# Edits to a nanobody against the Vibrio phosphorelay protein LuxU

The target was LuxU, with the sequence: MKAVVNTDKIDELSRDIGEENLPMLFSIFIGELVDYAEALANGPTEQSEAEEQLKAISHSLKSSAASFGAERLCEFATRLDARYKTGEPINTDENRETMITCLHITKDEFIKLTE

The starting nanobody, numbered sequentially along its chain, was: QVQLQESGGGLVQAGGSLRLSCTTSGFTSIIVNVSWFRQAPGEEREFVGRIKLLIGSIRYADSVKGRFTISRDNAKNTFYLQMNSLKTEDTAVYYCAARPLSDRPTYWGQGTQVTVSS

Predicted structure:
Amino acid sequence: MKAVVNTDKIDELSRDIGEENLPMLFSIFIGELVDYAEALANGPTEQSEAEEQLKAISHSLKSSAASFGAERLCEFATRLDARYKTGEPINTDENRETMITCLHITKDEFIKLTE
Amino acid sequence: QVQLQESGGGLVQAGGSLRLSCTTSGFTSIIVNVSWFRQAPGEEREFVGRIKLLIGSIRYADSVKGRFTISRDNAKNTFYLQMNSLKTEDTAVYYCAARPLSDRPTYWGQGTQVTVSS
Repeated sequence: MKAVVNTDKIDELSRDIGEENLPMLFSIFIGELVDYAEALANGPTEQSEAEEQLKAISHSLKSSAASFGAERLCEFATRLDARYKTGEPINTDENRETMITCLHITKDEFIKLTE
Repeated sequence: QVQLQESGGGLVQAGGSLRLSCTTSGFTSIIVNVSWFRQAPGEEREFVGRIKLLIGSIRYADSVKGRFTISRDNAKNTFYLQMNSLKTEDTAVYYCAARPLSDRPTYWGQGTQVTVSS
């Protein structure tokens, strides 16, 4: 199982963007994690709309989670994005709950890093 | 080598002010917080204040709120503790501590003596 966070990636990000910009990006990323978890929990009940929502979230997370070293979240999002691209339906109760859980675990770990 | 160095301690009369400095060097991972602690002879180490660098927030112990201020000079990798309206009970050795992002331990300075006379 991938680690929730790889702090070497965060140090690398800090060097790339400048340390002074990191607090803003952390705030944006944590906000994104919260917003996506809420969207999935309160999302549409119609299957095609729920499918599009989960696909959009998975695709967005693939790059943002990689940048922050959120490796467990990145792995799951990448798997769902790849399945969608092959035409496989991804919106199942299992996948939706797994994504929500992983978003919360990642958010909690990133908040802990700020303390 | 990771190093923290406190400076600026000394003797000051009650009601006076001092500014302590904590200079950081040698860190290869980002610093996520810097804390000030103090310890009077025969007493346990007491939390004074902390700056959380990833969110920019600062927290103070109740005993120093409104009198002490933490700040940073990014250009010099230096953190300050401005101490105003000093009281004799503020007499202690003051320590800075920095926690890096990695799994490495918190690093501590050697301390600087602050003595407040009546």

All structures and changes in binding described here were predicted by computation, and none was measured.

## CDR1 and CDR3 at target D11 and E115

The first candidate, S29H in CDR1, ranked lower than the starting design, which remained the template, the best design so far and the basis for the next edit. Binder S29 formed a hydrogen bond with target D11. Histidine kept this bond and also lay against the aspartate, so the added contact brought no benefit, perhaps because the ring was harder to accommodate than a small hydroxyl.

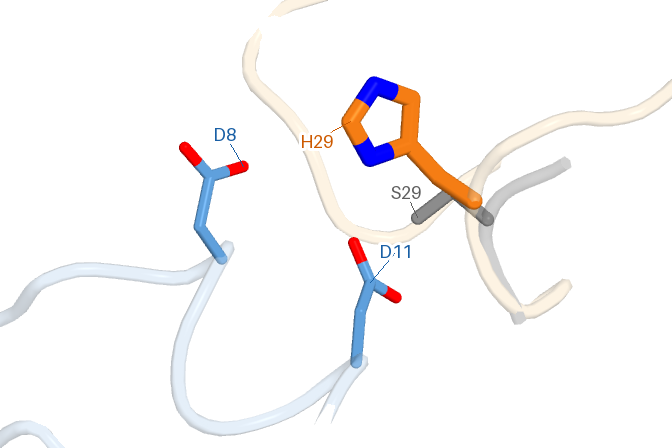
The S29H edit, with the old side chain in gray, the new one in orange and target D8 and D11 in blue. Only one of the repeated predictions is pictured each time, with dashes for its possible hydrogen bonds; a bond that most other predictions lack is treated as absent in the text.

R99H, in CDR3, ranked far lower and was discarded. In the template, binder R99 made a hydrogen bond to the backbone of E115, the last residue of the target chain shown. The histidine variant could not be placed reliably. A shorter, mostly neutral side chain may have lacked the reach or charge to engage this acidic end of the target.

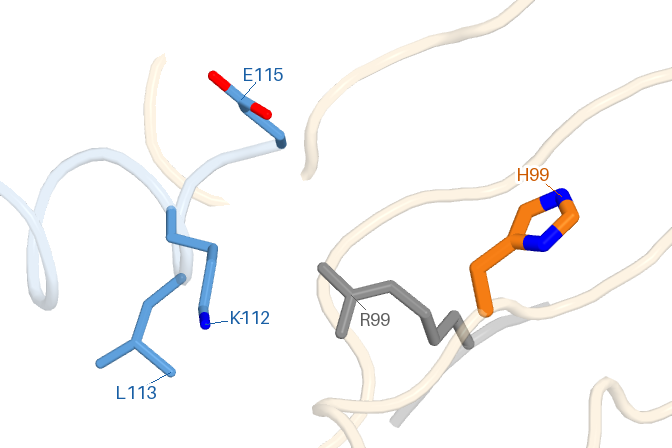
R99H laid onto the earlier design's pose, with target K112, L113 and E115.

With R99N, the modelled interface also deteriorated sharply. Asparagine can donate hydrogen bonds, but it is uncharged and much shorter than arginine. No dependable binding arrangement emerged, which suggested that a donor group alone could not replace the arginine's link to target E115.

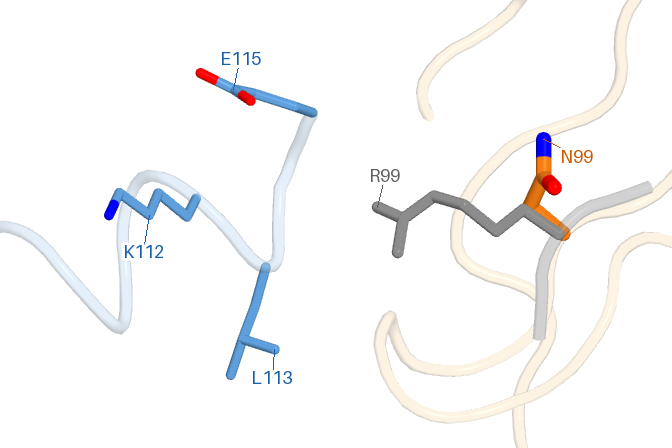
R99N, shown with target K112, L113 and E115.

The CDR1 edit N33R gave a better predicted binder and became the template. Both the old asparagine and the new arginine formed a hydrogen bond to the backbone of target E115, while binder L54 gained contact with target L113. A long, positive side chain plausibly suited the acidic surroundings, although its effect could not be separated from the accompanying change in packing.

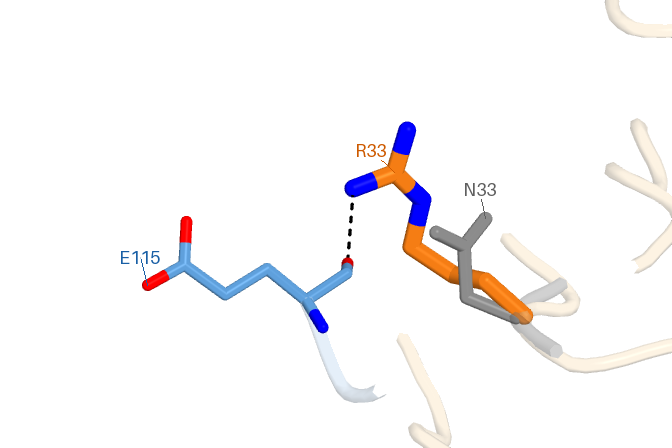
N33R, shown with target E115.

On this new template, S29A ranked far lower. Removing the serine hydroxyl abolished the hydrogen bond to target D11 and left the alanine only grazing that residue. Binder L54 also lost its contact with target L113. Small size was evidently not enough at position 29, and serine was retained.

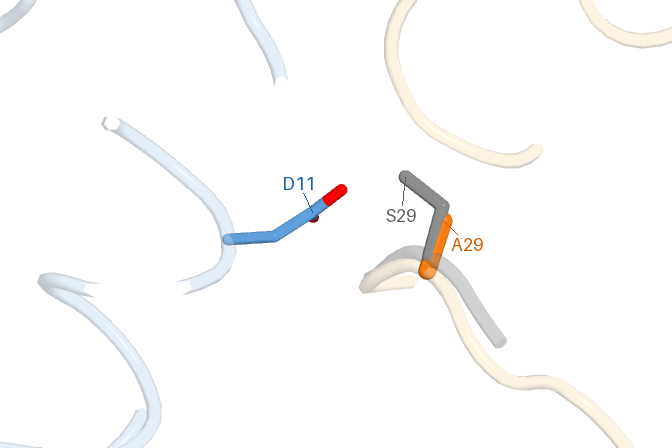
S29A, shown with target D11.

R99H was tried again, now alongside R33, and was again a much poorer predicted binder. Where arginine had bonded to the backbone of target E115, histidine left the placement of the nanobody uncertain. The arginine at position 33 apparently could not compensate, even though it engaged the same target residue.

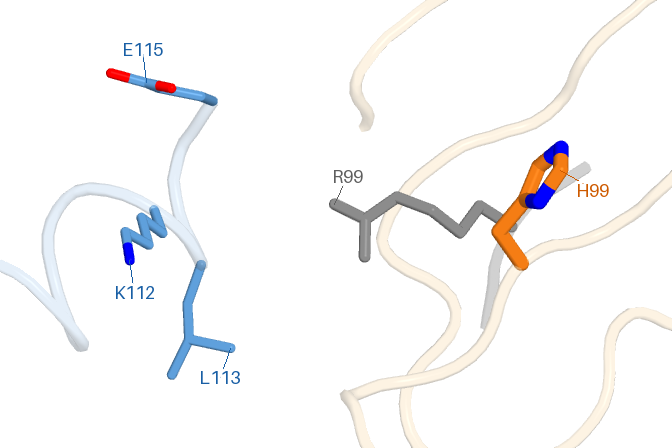
R99H, shown with target K112, L113 and E115.

The S29N candidate ranked lower than the template. Like histidine, asparagine preserved the hydrogen bond to target D11 and added packing against it. Both edits cost less than alanine had, consistent with a site where the hydrogen bond mattered most and a compact donor supplied it best.

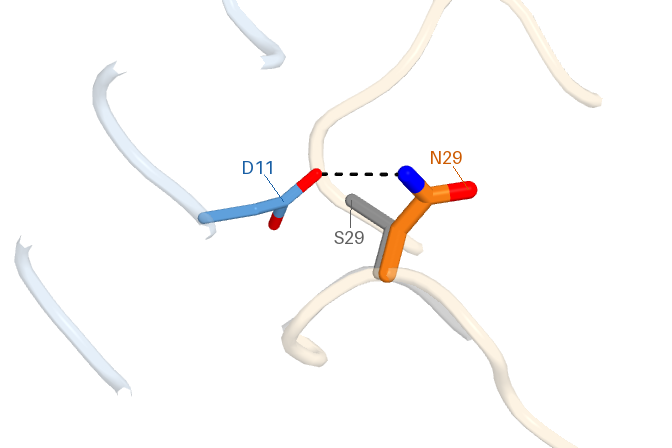
S29N, shown with target D11.

## CDR2 and CDR3 around the hydrophobic patch

The modelled interface deteriorated with L54I, an edit in CDR2. Binder L54 rested against target L22, F26, L113 and T114, whereas isoleucine reached only F26 and T114. These side chains have the same composition, but isoleucine branches closer to the backbone. The patch therefore seemed to favor the shape of leucine as well as its hydrophobicity.

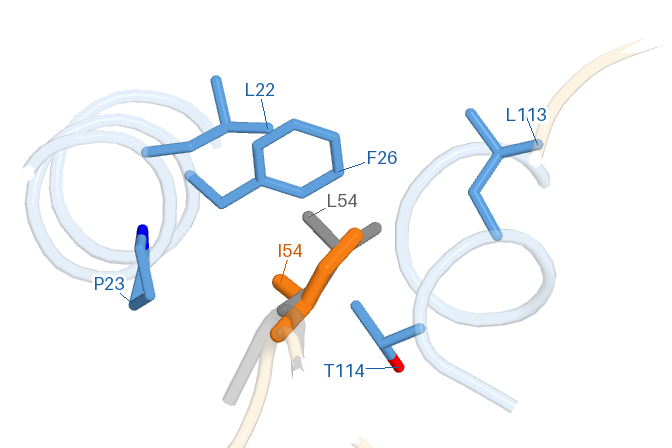
L54I, shown with target L22, P23, F26, L113 and T114.

S102L, in CDR3, produced a poorer predicted binder and was not kept. Neither serine nor leucine made more than slight contact with target T7, and the differences lay elsewhere. Binder R104 gained hydrogen bonds to the backbone of target K112 and L113, along with packing against L113. Meanwhile, binder S29 lost its bond to target D11, and binder L101 lost contact with L113. The new interactions appeared to be worth less than those they replaced.

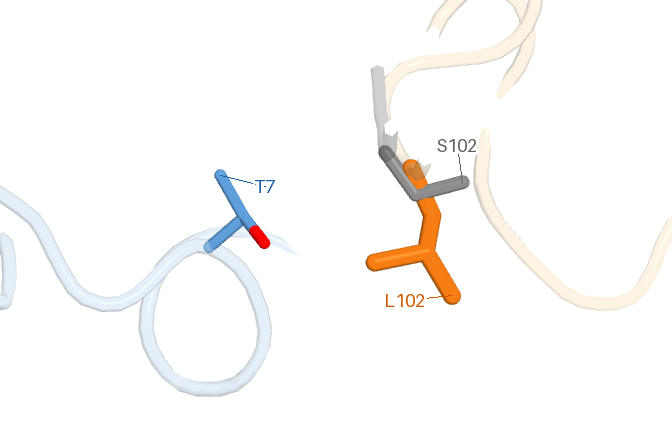
S102L, shown with target T7.

The candidate carrying R99F ranked far lower. Phenylalanine offered bulk, but its side chain could not reproduce the arginine's hydrogen bond to the backbone of target E115, and the complex could not be modelled with confidence. Together with histidine and asparagine, it pointed to a need for length and positive charge at position 99.

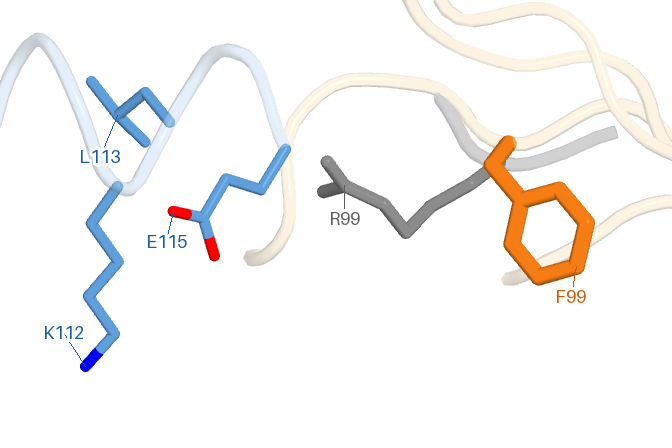
R99F, shown with target K112, L113 and E115.

With I55V in CDR2, the modelled interface improved, and this edit joined N33R in the template. Valine, shorter than isoleucine by one carbon, kept the same packing partner in target T114. Binder L54 lost its contact with target L113, so that contact was not required for a higher rank. The smaller side chain may have fitted more easily, but the contacts did not explain the gain.

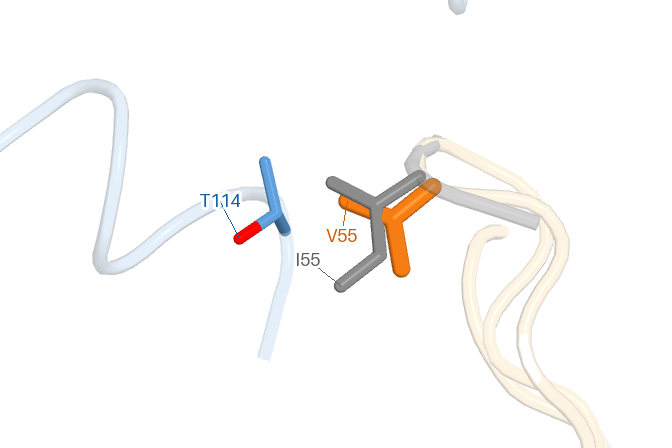
I55V, shown with target T114.

## CDR2 beside target E19 and P23

L53R, also in CDR2, ranked lower than the updated template. Leucine had only brushed target P23, while arginine formed a salt bridge with target E19. Binder I30 gained packing against target S14, but binder K52 lost its contact with target E115. Because E19 already had a partner in the framework residue R72, another positive charge there may have added too little to offset the rearrangement.

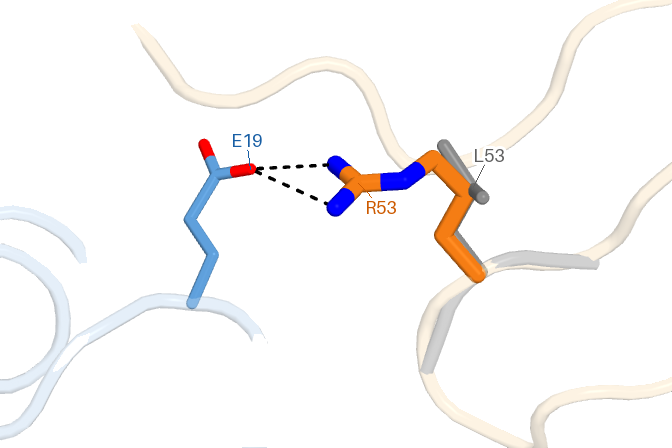
L53R, shown with target E19.

At the same position, L53W was a much poorer predicted binder. In place of the leucine's marginal contact, tryptophan formed a hydrogen bond to target E19 and lay against both E19 and P23. These contacts gave no obvious reason for the decline. Both replacements were larger than leucine, however, so added bulk may have disturbed the seating of the loop.

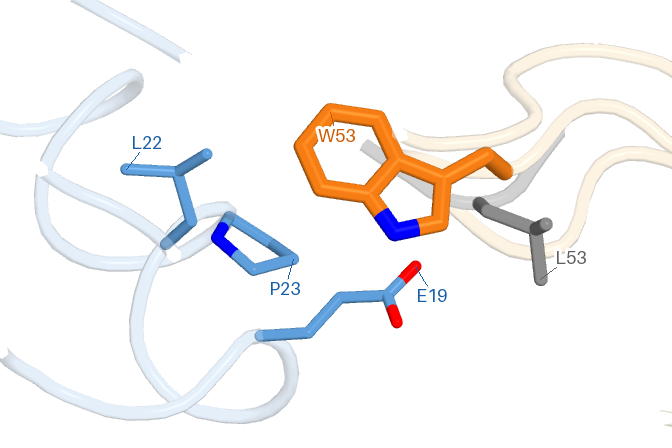
L53W, shown with target E19, L22 and P23.

## CDR1 and CDR2 across the target helices

The CDR1 edit V32F ranked far lower. Binder V32 had been at the very limit of contact with target L113, and the phenylalanine variant yielded no trustworthy arrangement of the complex. The ring might have crowded the interface or altered the loop itself. Sparse contact with the target did not necessarily mean that there was room to fill.

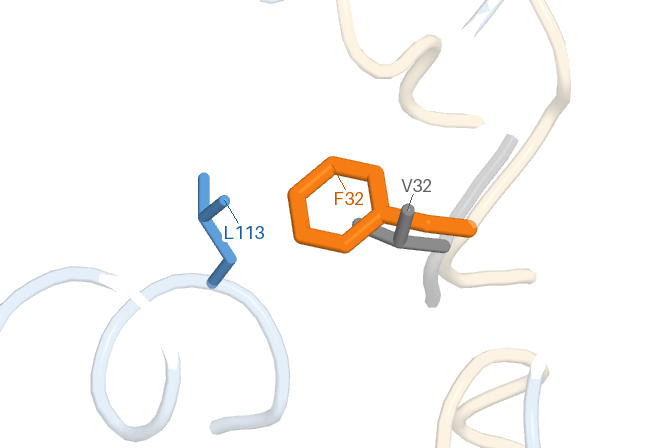
V32F, shown with target L113.

S29D caused the modelled interface to deteriorate markedly. The serine's hydrogen bond to target D11 gave way to a close approach between negatively charged side chains. Binder I30 gained contact with target S14 and binder L54 regained target L113, but the lost bond and the likely repulsion seemed to outweigh these additions.

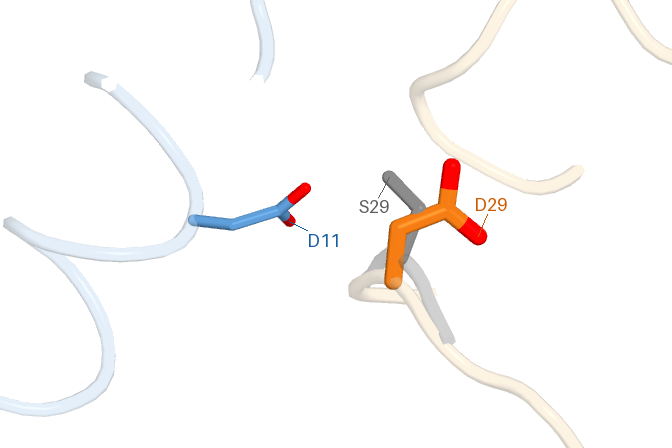
S29D, shown with target D11.

When L54I was repeated on the template containing V55, it ranked far lower. Leucine here contacted target L22, F26 and T114, and isoleucine again kept only F26 and T114. The loss of L22 was common to both L54I candidates, making it the likeliest cause, although the contacts did not show why the penalty was larger this time.

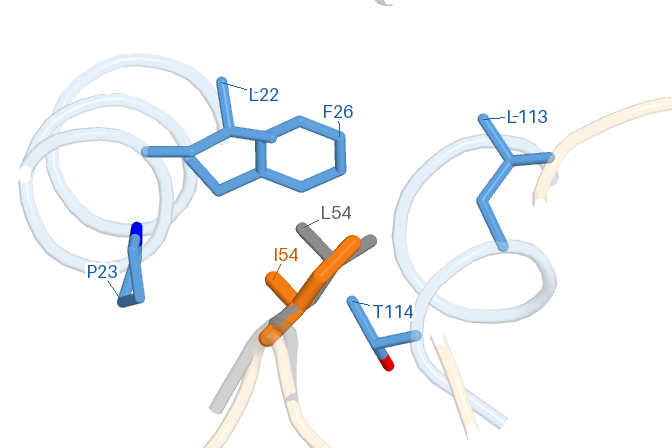
L54I, shown with target L22, P23, F26, L113 and T114.

I30N, in CDR1, gave a poorer predicted binder and left the template unchanged. The backbone hydrogen bond from position 30 to target D11 persisted, and the asparagine side chain added bonds to target D11 and S14. Polar groups must give up bonds to water when they enter an interface, so these additions may have been too little to repay the loss of isoleucine.

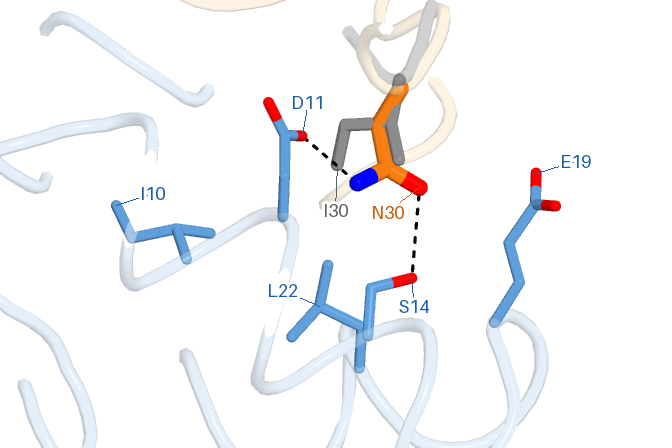
I30N, shown with target I10, D11, S14, E19 and L22.

## The interface as a whole

The best design combined N33R and I55V. It ranked far higher than the starting nanobody, and its interface was predicted with moderate confidence.

Its sequence was: QVQLQESGGGLVQAGGSLRLSCTTSGFTSIIVRVSWFRQAPGEEREFVGRIKLLVGSIRYADSVKGRFTISRDNAKNTFYLQMNSLKTEDTAVYYCAARPLSDRPTYWGQGTQVTVSS

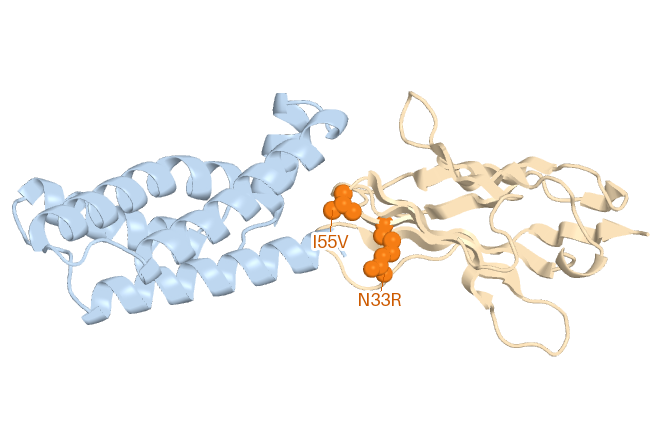
The final complex, with the target in pale blue, the binder in pale orange and the side chains that differ from the start as orange spheres.

The predictions favored a binder that combined hydrophobic packing with a few well-placed polar groups. Binder L54 covered target L22, F26 and T114, with leucine preferred to isoleucine, while the smaller valine suited position 55 against T114. Position 29 called for a compact hydrogen bond donor facing target D11, best supplied by serine. Position 30 bonded to D11 through its backbone and fared better as isoleucine than as asparagine.

Near target E115, arginine was favored at positions 33 and 99. The hydrogen bond from R99 was not among the contacts of the final model, yet every replacement tried there had ranked far lower. The remaining contacts came from positions that were never edited: binder K52 against target E115, binder R72 paired with target E19, and binder L101 against target T7, I10 and L113.

The predictions disfavored a negative charge beside target D11, loss of the donor at position 29, and the larger side chains tried at positions 29, 32, 53 and 102. Extra contacts repeatedly accompanied a lower rank, whereas both retained edits kept an existing interaction and changed the side chain that made it.